# Tuning a minibinder against a UrcA family protein

A lone tyrosine stands among glutamates and aspartates on a helical stretch of the target, a UrcA family protein from Pseudomonadaceae. The binder is a helical protein of 65 residues.

Target sequence: MKMYLVPVSLTVSMMAPGALAGAGAISGASGHPAVLQLQAHTLSLQQLLEQPLDQSALSRLEDLSYQLESDLLQLGSPAAPVADPLESLHRAVEHCDASEVKRCAGLYLAAARRWLSGLA

Starting binder: SLPAPYRQRLMRFRVEAYQLIKAGRLEEARRFKEENIRDAEREDSDDARRVKAAIEEAYRRFLAA

This is the structural model for those sequences.
């Protein structure tokens, strides 16, 4: 499973689109760095799902799921409602089940949007 | 599913081990995996055994070519 060994995606995420597009990457709710990172990574997930979920997309989704896990660890217990949907998404990606990935990602996006809007 | 403390332990392991292996720091990743395995073995519970198994699986996946 070589997609676990694609570290470049994680490095790019540290220089994340939100950071690179910094002029527009202000978090709507708190401005907390971990909230900004979660928001940016969630946007990346949404954008990735608008493309065919081939092996390249699934590999990028796996990298993104670890970035989201790191964001949740930094946010701690307040972000707990997002953790279970993220775990389900992570497992769907590991099984390379594109239709399950789309279903779990939808549930994740809904949970993340609710959580983020509660910060506003 | 796993109770929150065990889920968080697994998440911390995956994030840190992935980064170590990605950086080529394989011996550090191995030691980190072994430490987490020992911690889980001390607890002698079904949830701790599930975490141990998940740690082993994640480590194998990260190393797999």
């Amino acid at each position: 499973m070589k997609m676990y060994l694609v570290p470049v995606s994680l490095t790019v995420s540290m220089m994340a689109p939100g950071a690179l597009a910094g002029a527009g990457a202000i978090s709507g709710a708190s401005g907390h760095p971990a909230v900004l990172q979660l928001q940016a990574h969630t946007l990346s997930l949404q954008q990735l799902l608008e493309q065919p979920l081939d092996q390249s997309a699934l590999s990028r989704l796996e990298d993104l799921s670890y970035q989201l896990e790191s964001d949740l660890l930094q946010l701690g217990s307040p972000a707990a409602p997002v953790a279970d949907p993220l775990e389900s998404l992570h497992r769907a990606v590991e099984h390379c089940d594109a239709s399950e990935v789309k279903r779990c990602a939808g549930l994740y996006l809904a949970a993340a949007r609710r959580w983020l809007s509660g910060l506003a | 599913s796993l109770p929150a403390p065990y889920r968080q332990r697994l998440m911390r392991f995956r994030v840190e081990a992935y980064q170590l292996i990605k950086a080529g720091r394989l011996e550090e990743a191995r030691r980190f995996k072994e430490e987490n395995i020992r911690d889980a073995e001390r607890e002698d519970s079904d949830d701790a055994r599930r975490v141990k198994a998940a740690i082993e699986e994640a480590y194998r996946r990260f190393l797999a070519a």

All structures and binding changes here are computed, and none was measured in a laboratory. Each candidate adds one mutation to the baseline, the best design so far. The first baseline is the starting binder, which the model cannot place on the target with confidence.

## Ala64Lys

Would Ala64Lys hurt how this binder sticks to the target? No, it likely has no real effect. The mutation puts a long, positive side chain near the end of the binder's third helix, but the pose is uncertain with either residue. The baseline keeps alanine.

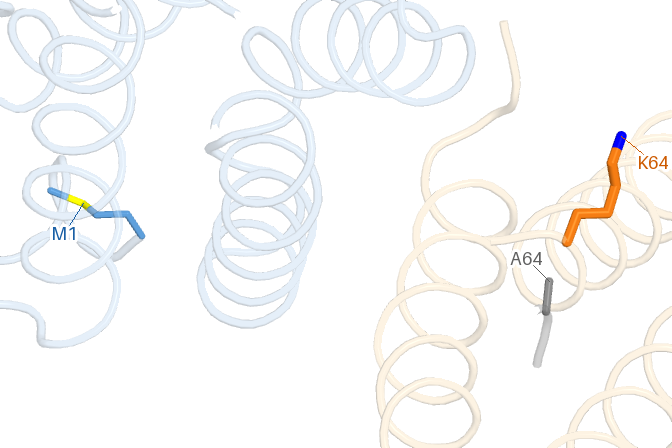
Ala64Lys is shown near target Met1, with the old side chain gray, the new one orange and target residues blue. These views use one predicted model apiece and draw its polar contacts as dashes; the discussion ignores those that don't recur across predictions.

## Lys22Met

Does Lys22Met weaken binding? Yes, the prediction is that it does. A positive side chain in the binder's first helix becomes a hydrophobic one. Neither version docks convincingly, so no contact can explain the drop. Lysine stays.

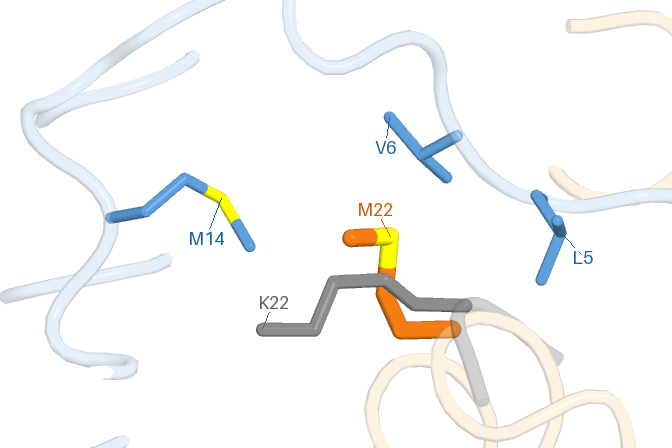
Lys22Met is shown with target Leu5, Val6 and Met14, the old binder laid onto the new pose.

## Arg61Glu

Does the Arg61Glu variant lose affinity for the target? Yes, it is predicted to. The mutation reverses a charge in the binder's third helix. Added negative charge may suit an acidic target poorly, but that is only a guess while both poses are unreliable. Arginine stays.

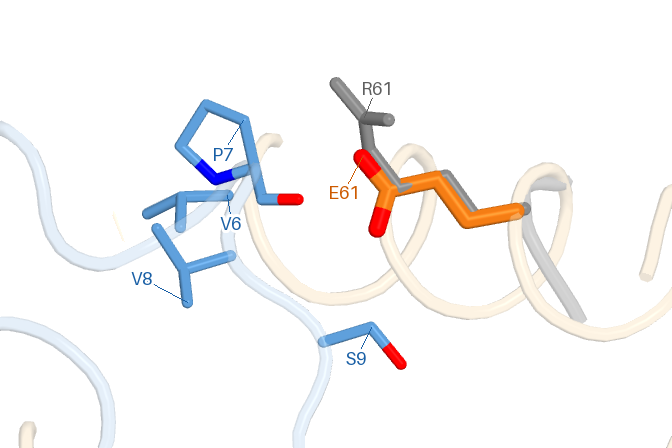
Arg61Glu is shown with target Val6, Pro7, Val8 and Ser9, the old binder laid onto the new pose.

## Arg12Phe

Would Arg12Phe hurt the binder's hold on the target? Yes, it is predicted to hurt. An aromatic ring replaces a flexible, charged side chain in the first helix. The binder still finds no settled position, leaving the cause unclear, and the mutation is dropped.

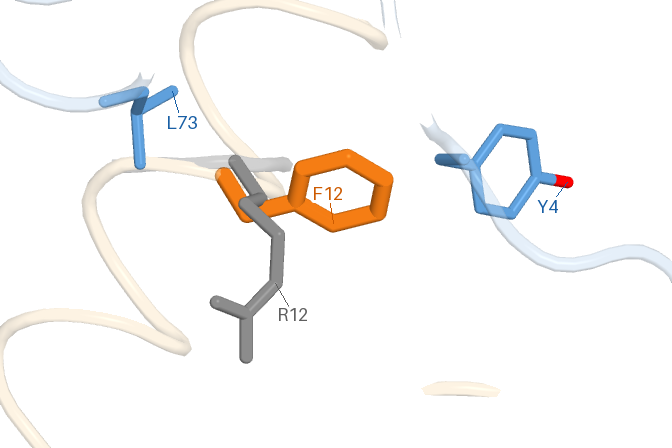
Arg12Phe is shown with target Tyr4 and Leu73.

## Tyr18Arg

Does Tyr18Arg weaken binding? No, it strengthens it in the model, and a credible pose appears. From the binder's first helix, Arg18 forms a salt bridge with target Asp63 and lies against target Tyr66.

Arginine suits such a spot because its positive tip can pair with a carboxylate while the rest of the side chain leans on an aromatic ring. Tyrosine offers no positive charge, which may be why it does not anchor the binder. Tyr18Arg joins the baseline.

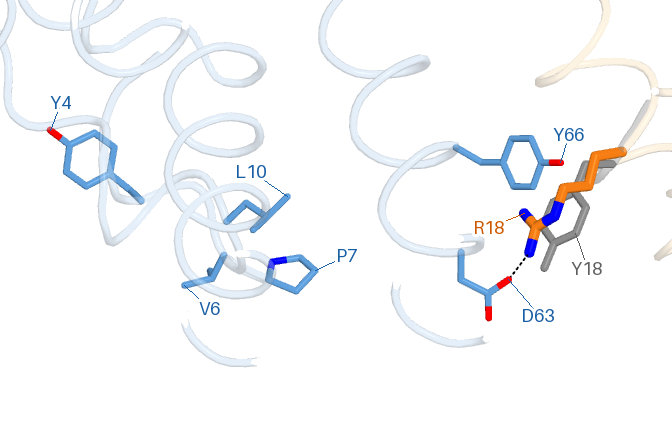
Tyr18Arg is shown with target Tyr4, Val6, Pro7, Leu10, Asp63 and Tyr66.

## Arg7Lys

Does the Arg7Lys variant lose affinity? Yes, predicted affinity falls. In the baseline, Arg7 of the first helix rests on target Ala83 and makes a salt bridge with target Asp84. With lysine, the pose becomes uncertain again. The charge is unchanged, so positive charge alone does not appear to be enough here. The baseline is unchanged.

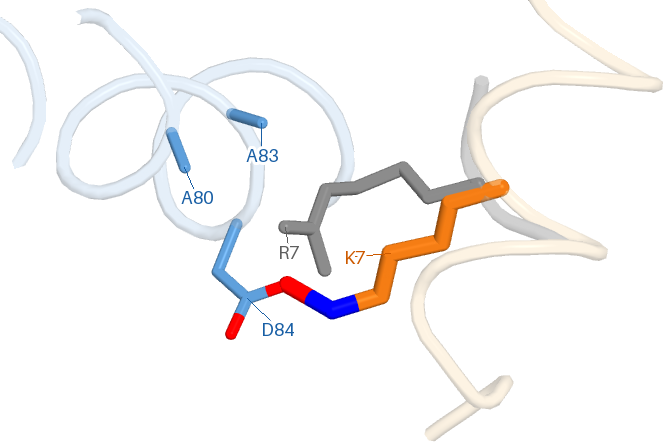
Arg7Lys is shown with target Ala80, Ala83 and Asp84.

## Arg7Ala

Would Arg7Ala hurt how the binder sticks? Yes, it is expected to. Alanine gives up arginine's contacts with target Ala83 and Asp84 and makes no lasting ones of its own. A methyl group is probably too short to span the gap, and it is not adopted.

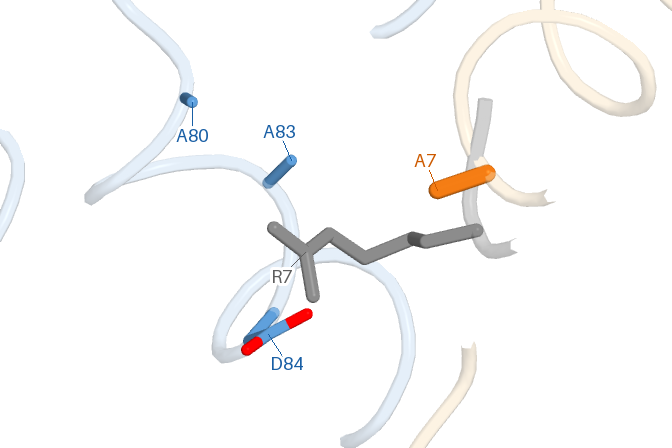
Arg7Ala is shown with target Ala80, Ala83 and Asp84.

## Phe62Arg

Does Phe62Arg weaken binding? Yes, and the predicted loss is large. Phe62, in the binder's third helix, sits against target Tyr66, whereas the arginine version cannot be placed reliably. Ring-to-ring packing seems to be an important support, and an acidic neighborhood does not make arginine useful at every position. Phenylalanine stays.

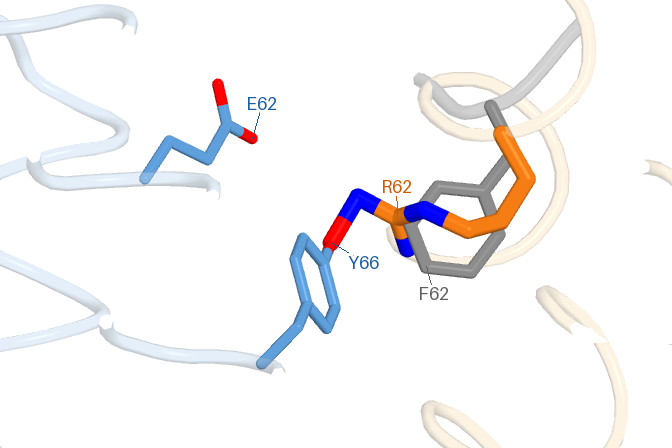
Phe62Arg is shown with target Glu62 and Tyr66.

## Arg7Met

Does the Arg7Met variant lose affinity for the target? No, it gains affinity in the prediction. Methionine leaves arginine's partners, target Ala83 and Asp84, and settles against target Glu87.

The salt bridge to Asp84 is therefore dispensable. Glutamate has a short hydrocarbon stem that a nonpolar side chain can cover. Methionine may do this well because it reaches farther than alanine and lacks lysine's charged tip, which prefers water. Arg7Met is carried forward alongside Tyr18Arg.

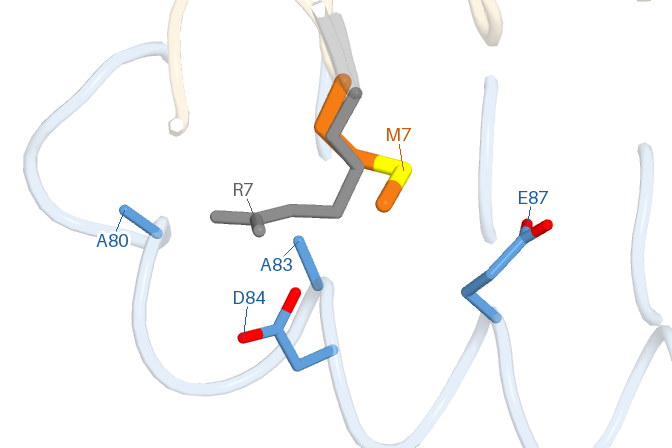
Arg7Met is shown with target Ala80, Ala83, Asp84 and Glu87.

## Met7Tyr

Would Met7Tyr hurt the binder's grip? Yes, it is predicted to hurt badly. Tyrosine keeps the contact with target Glu87 and spreads onto target Ala83 and Asp84, so the contacts alone do not explain the loss. A bulky, rigid ring may fit less comfortably than a slender chain, or screen the nearby acids from water. Methionine stays.

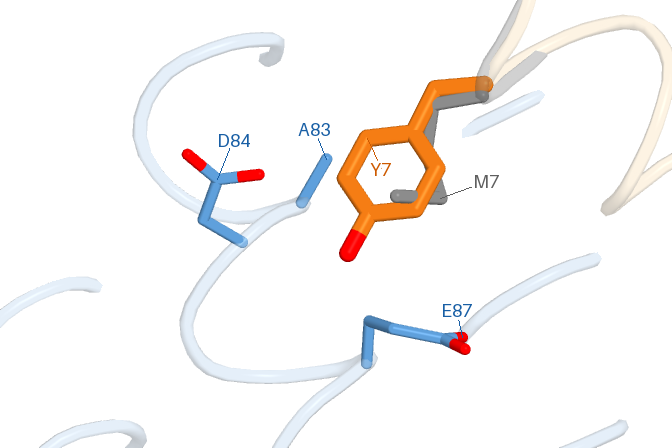
Met7Tyr is shown with target Ala83, Asp84 and Glu87.

## Glu57His

Does Glu57His weaken binding? No, it greatly strengthens predicted binding. Glu57, in the binder's third helix, makes a salt bridge with target Arg91 but also brings its negative charge close to target Glu94. Histidine gives up the bridge and hydrogen bonds to Glu94. Elsewhere, binder Arg14 gains a hydrogen bond to target His90.

Turning a repulsion into a hydrogen bond apparently outweighs the lost salt bridge, and the change at Arg14 suggests a better fit across the interface. Glu57His enters the baseline.

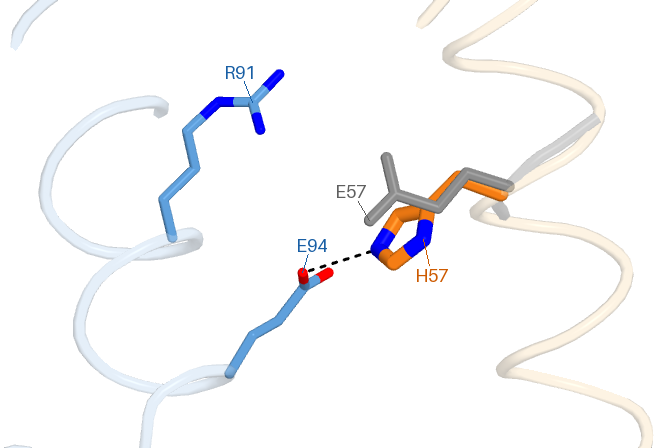
Glu57His is shown with target Arg91 and Glu94.

## Met11Arg

Does the Met11Arg variant lose affinity? Yes, the model expects a loss. Met11, in the first helix, nestles among target Glu69, Leu73 and Ala83. Arginine still touches Glu69 and Leu73, but it loses Ala83, forms no salt bridge, and the pose shifts. This partly hydrophobic patch probably prefers an uncharged side chain, and the baseline keeps methionine.

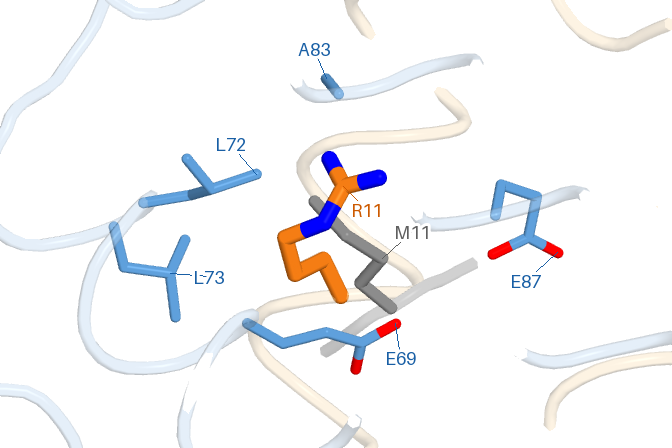
Met11Arg is shown with target Glu69, Leu72, Leu73, Ala83 and Glu87.

## Ser1Asp

Would Ser1Asp hurt how the binder sticks to the target? Yes, it is predicted to hurt. Either residue, in the loop that begins the binder, only grazes target Asp84. With the contact unchanged, repulsion between like charges is a plausible cause. Serine stays.

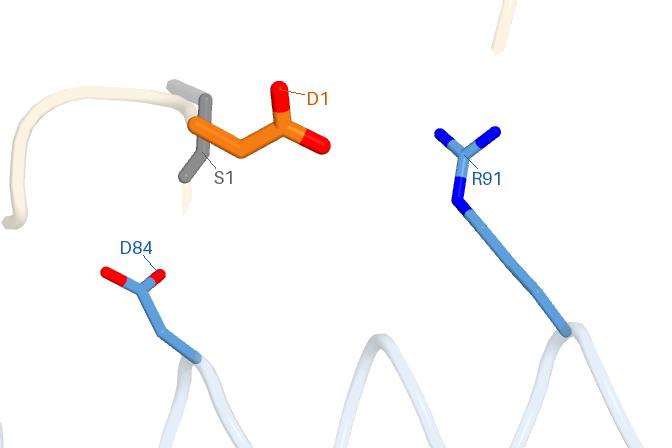
Ser1Asp is shown with target Asp84 and Arg91.

## Asp46Glu

Does Asp46Glu weaken binding? No, modelled binding looks unaffected. The mutation lengthens a side chain in the binder's third helix while keeping its charge, and neither residue consistently touches the target. The baseline keeps aspartate.

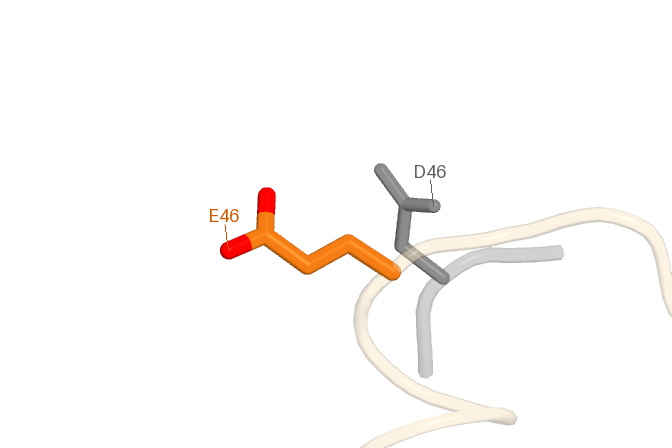
Asp46Glu is shown with no target residue close enough to be drawn.

## Arg61Ala

Does the Arg61Ala variant lose affinity for the target? Yes, predicted affinity drops sharply. Binder Arg61 forms salt bridges with target Glu62 and Glu94 and also lies along the Glu94 side chain. Alanine keeps none of these contacts. Together with the earlier loss from Arg61Glu, this suggests that the position needs both reach and positive charge. Arginine stays.

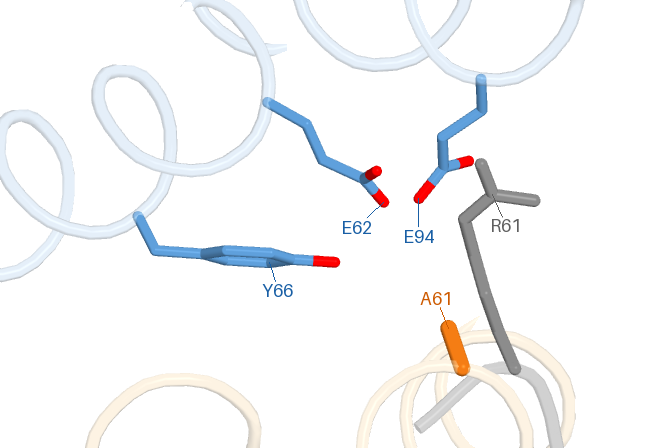
Arg61Ala is shown with target Glu62, Tyr66 and Glu94.

## Arg12Ile

Would Arg12Ile hurt the binder's hold? Yes, it is expected to. Arginine and isoleucine both rest against target Leu73, so the contacts offer no explanation. Since phenylalanine also does worse at this first-helix position, arginine's charge may help near an acidic surface. The mutation is dropped.

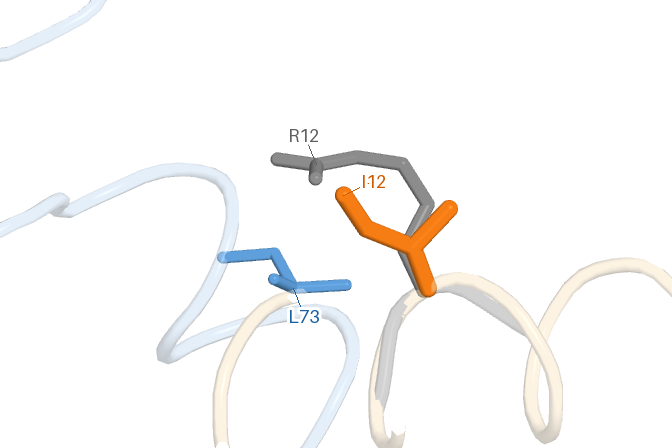
Arg12Ile is shown with target Leu73.

## The resulting design

The best design is Arg7Met/Tyr18Arg/Glu57His. It is predicted to bind far better than the starting binder, and its interface is modelled with confidence.

Final binder: SLPAPYMQRLMRFRVEARQLIKAGRLEEARRFKEENIRDAEREDSDDARRVKAAIEHAYRRFLAA

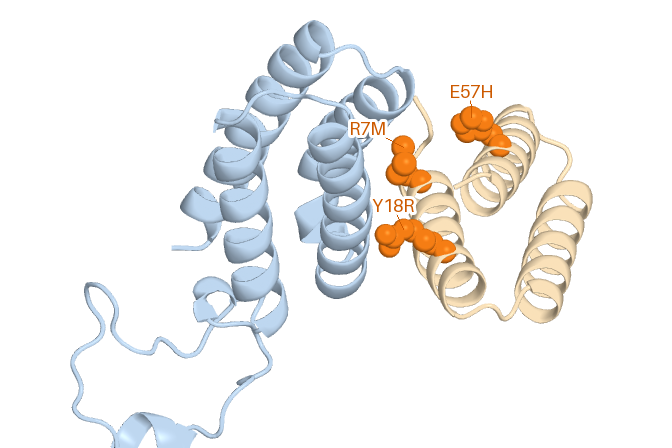
The whole final complex is shown with the target pale blue, the binder pale orange and the side chains that differ from the start as orange spheres.

## What this target wants from a binder

The predictions favor a binder that surrounds target Tyr66 and meets the nearby acids with well-placed arginines. Binder Phe62, Arg18 and Arg14 all lie against that tyrosine, and position 62 does much better with an aromatic ring than with arginine. Arg18 pairs with target Asp63, and Arg61 with target Glu62 and Glu94. Arg14 pairs with target Glu69 and Glu87 and hydrogen bonds to target His90, although no candidate tests it. At binder position 57, the predictions favor a hydrogen-bonding partner for target Glu94, such as histidine.

Nonpolar side chains cover the rest of the site. Binder Met7 lies on target Glu87, Met11 on target Glu69, Leu73 and Ala83, and the untested Val15 on target Glu69, Ser70 and Leu73. Flexible methionine is the favored choice at 7 and 11, while position 12, beside target Leu73, does better with arginine than with either hydrophobic replacement.

The predictions disfavor acidic residues at binder positions 1, 57 and 61, alanine at 7 or 61, lysine or a bulky ring at 7, and arginine at 11 or 62. An extra contact or salt bridge seems to help only when the side chain also suits its neighbors.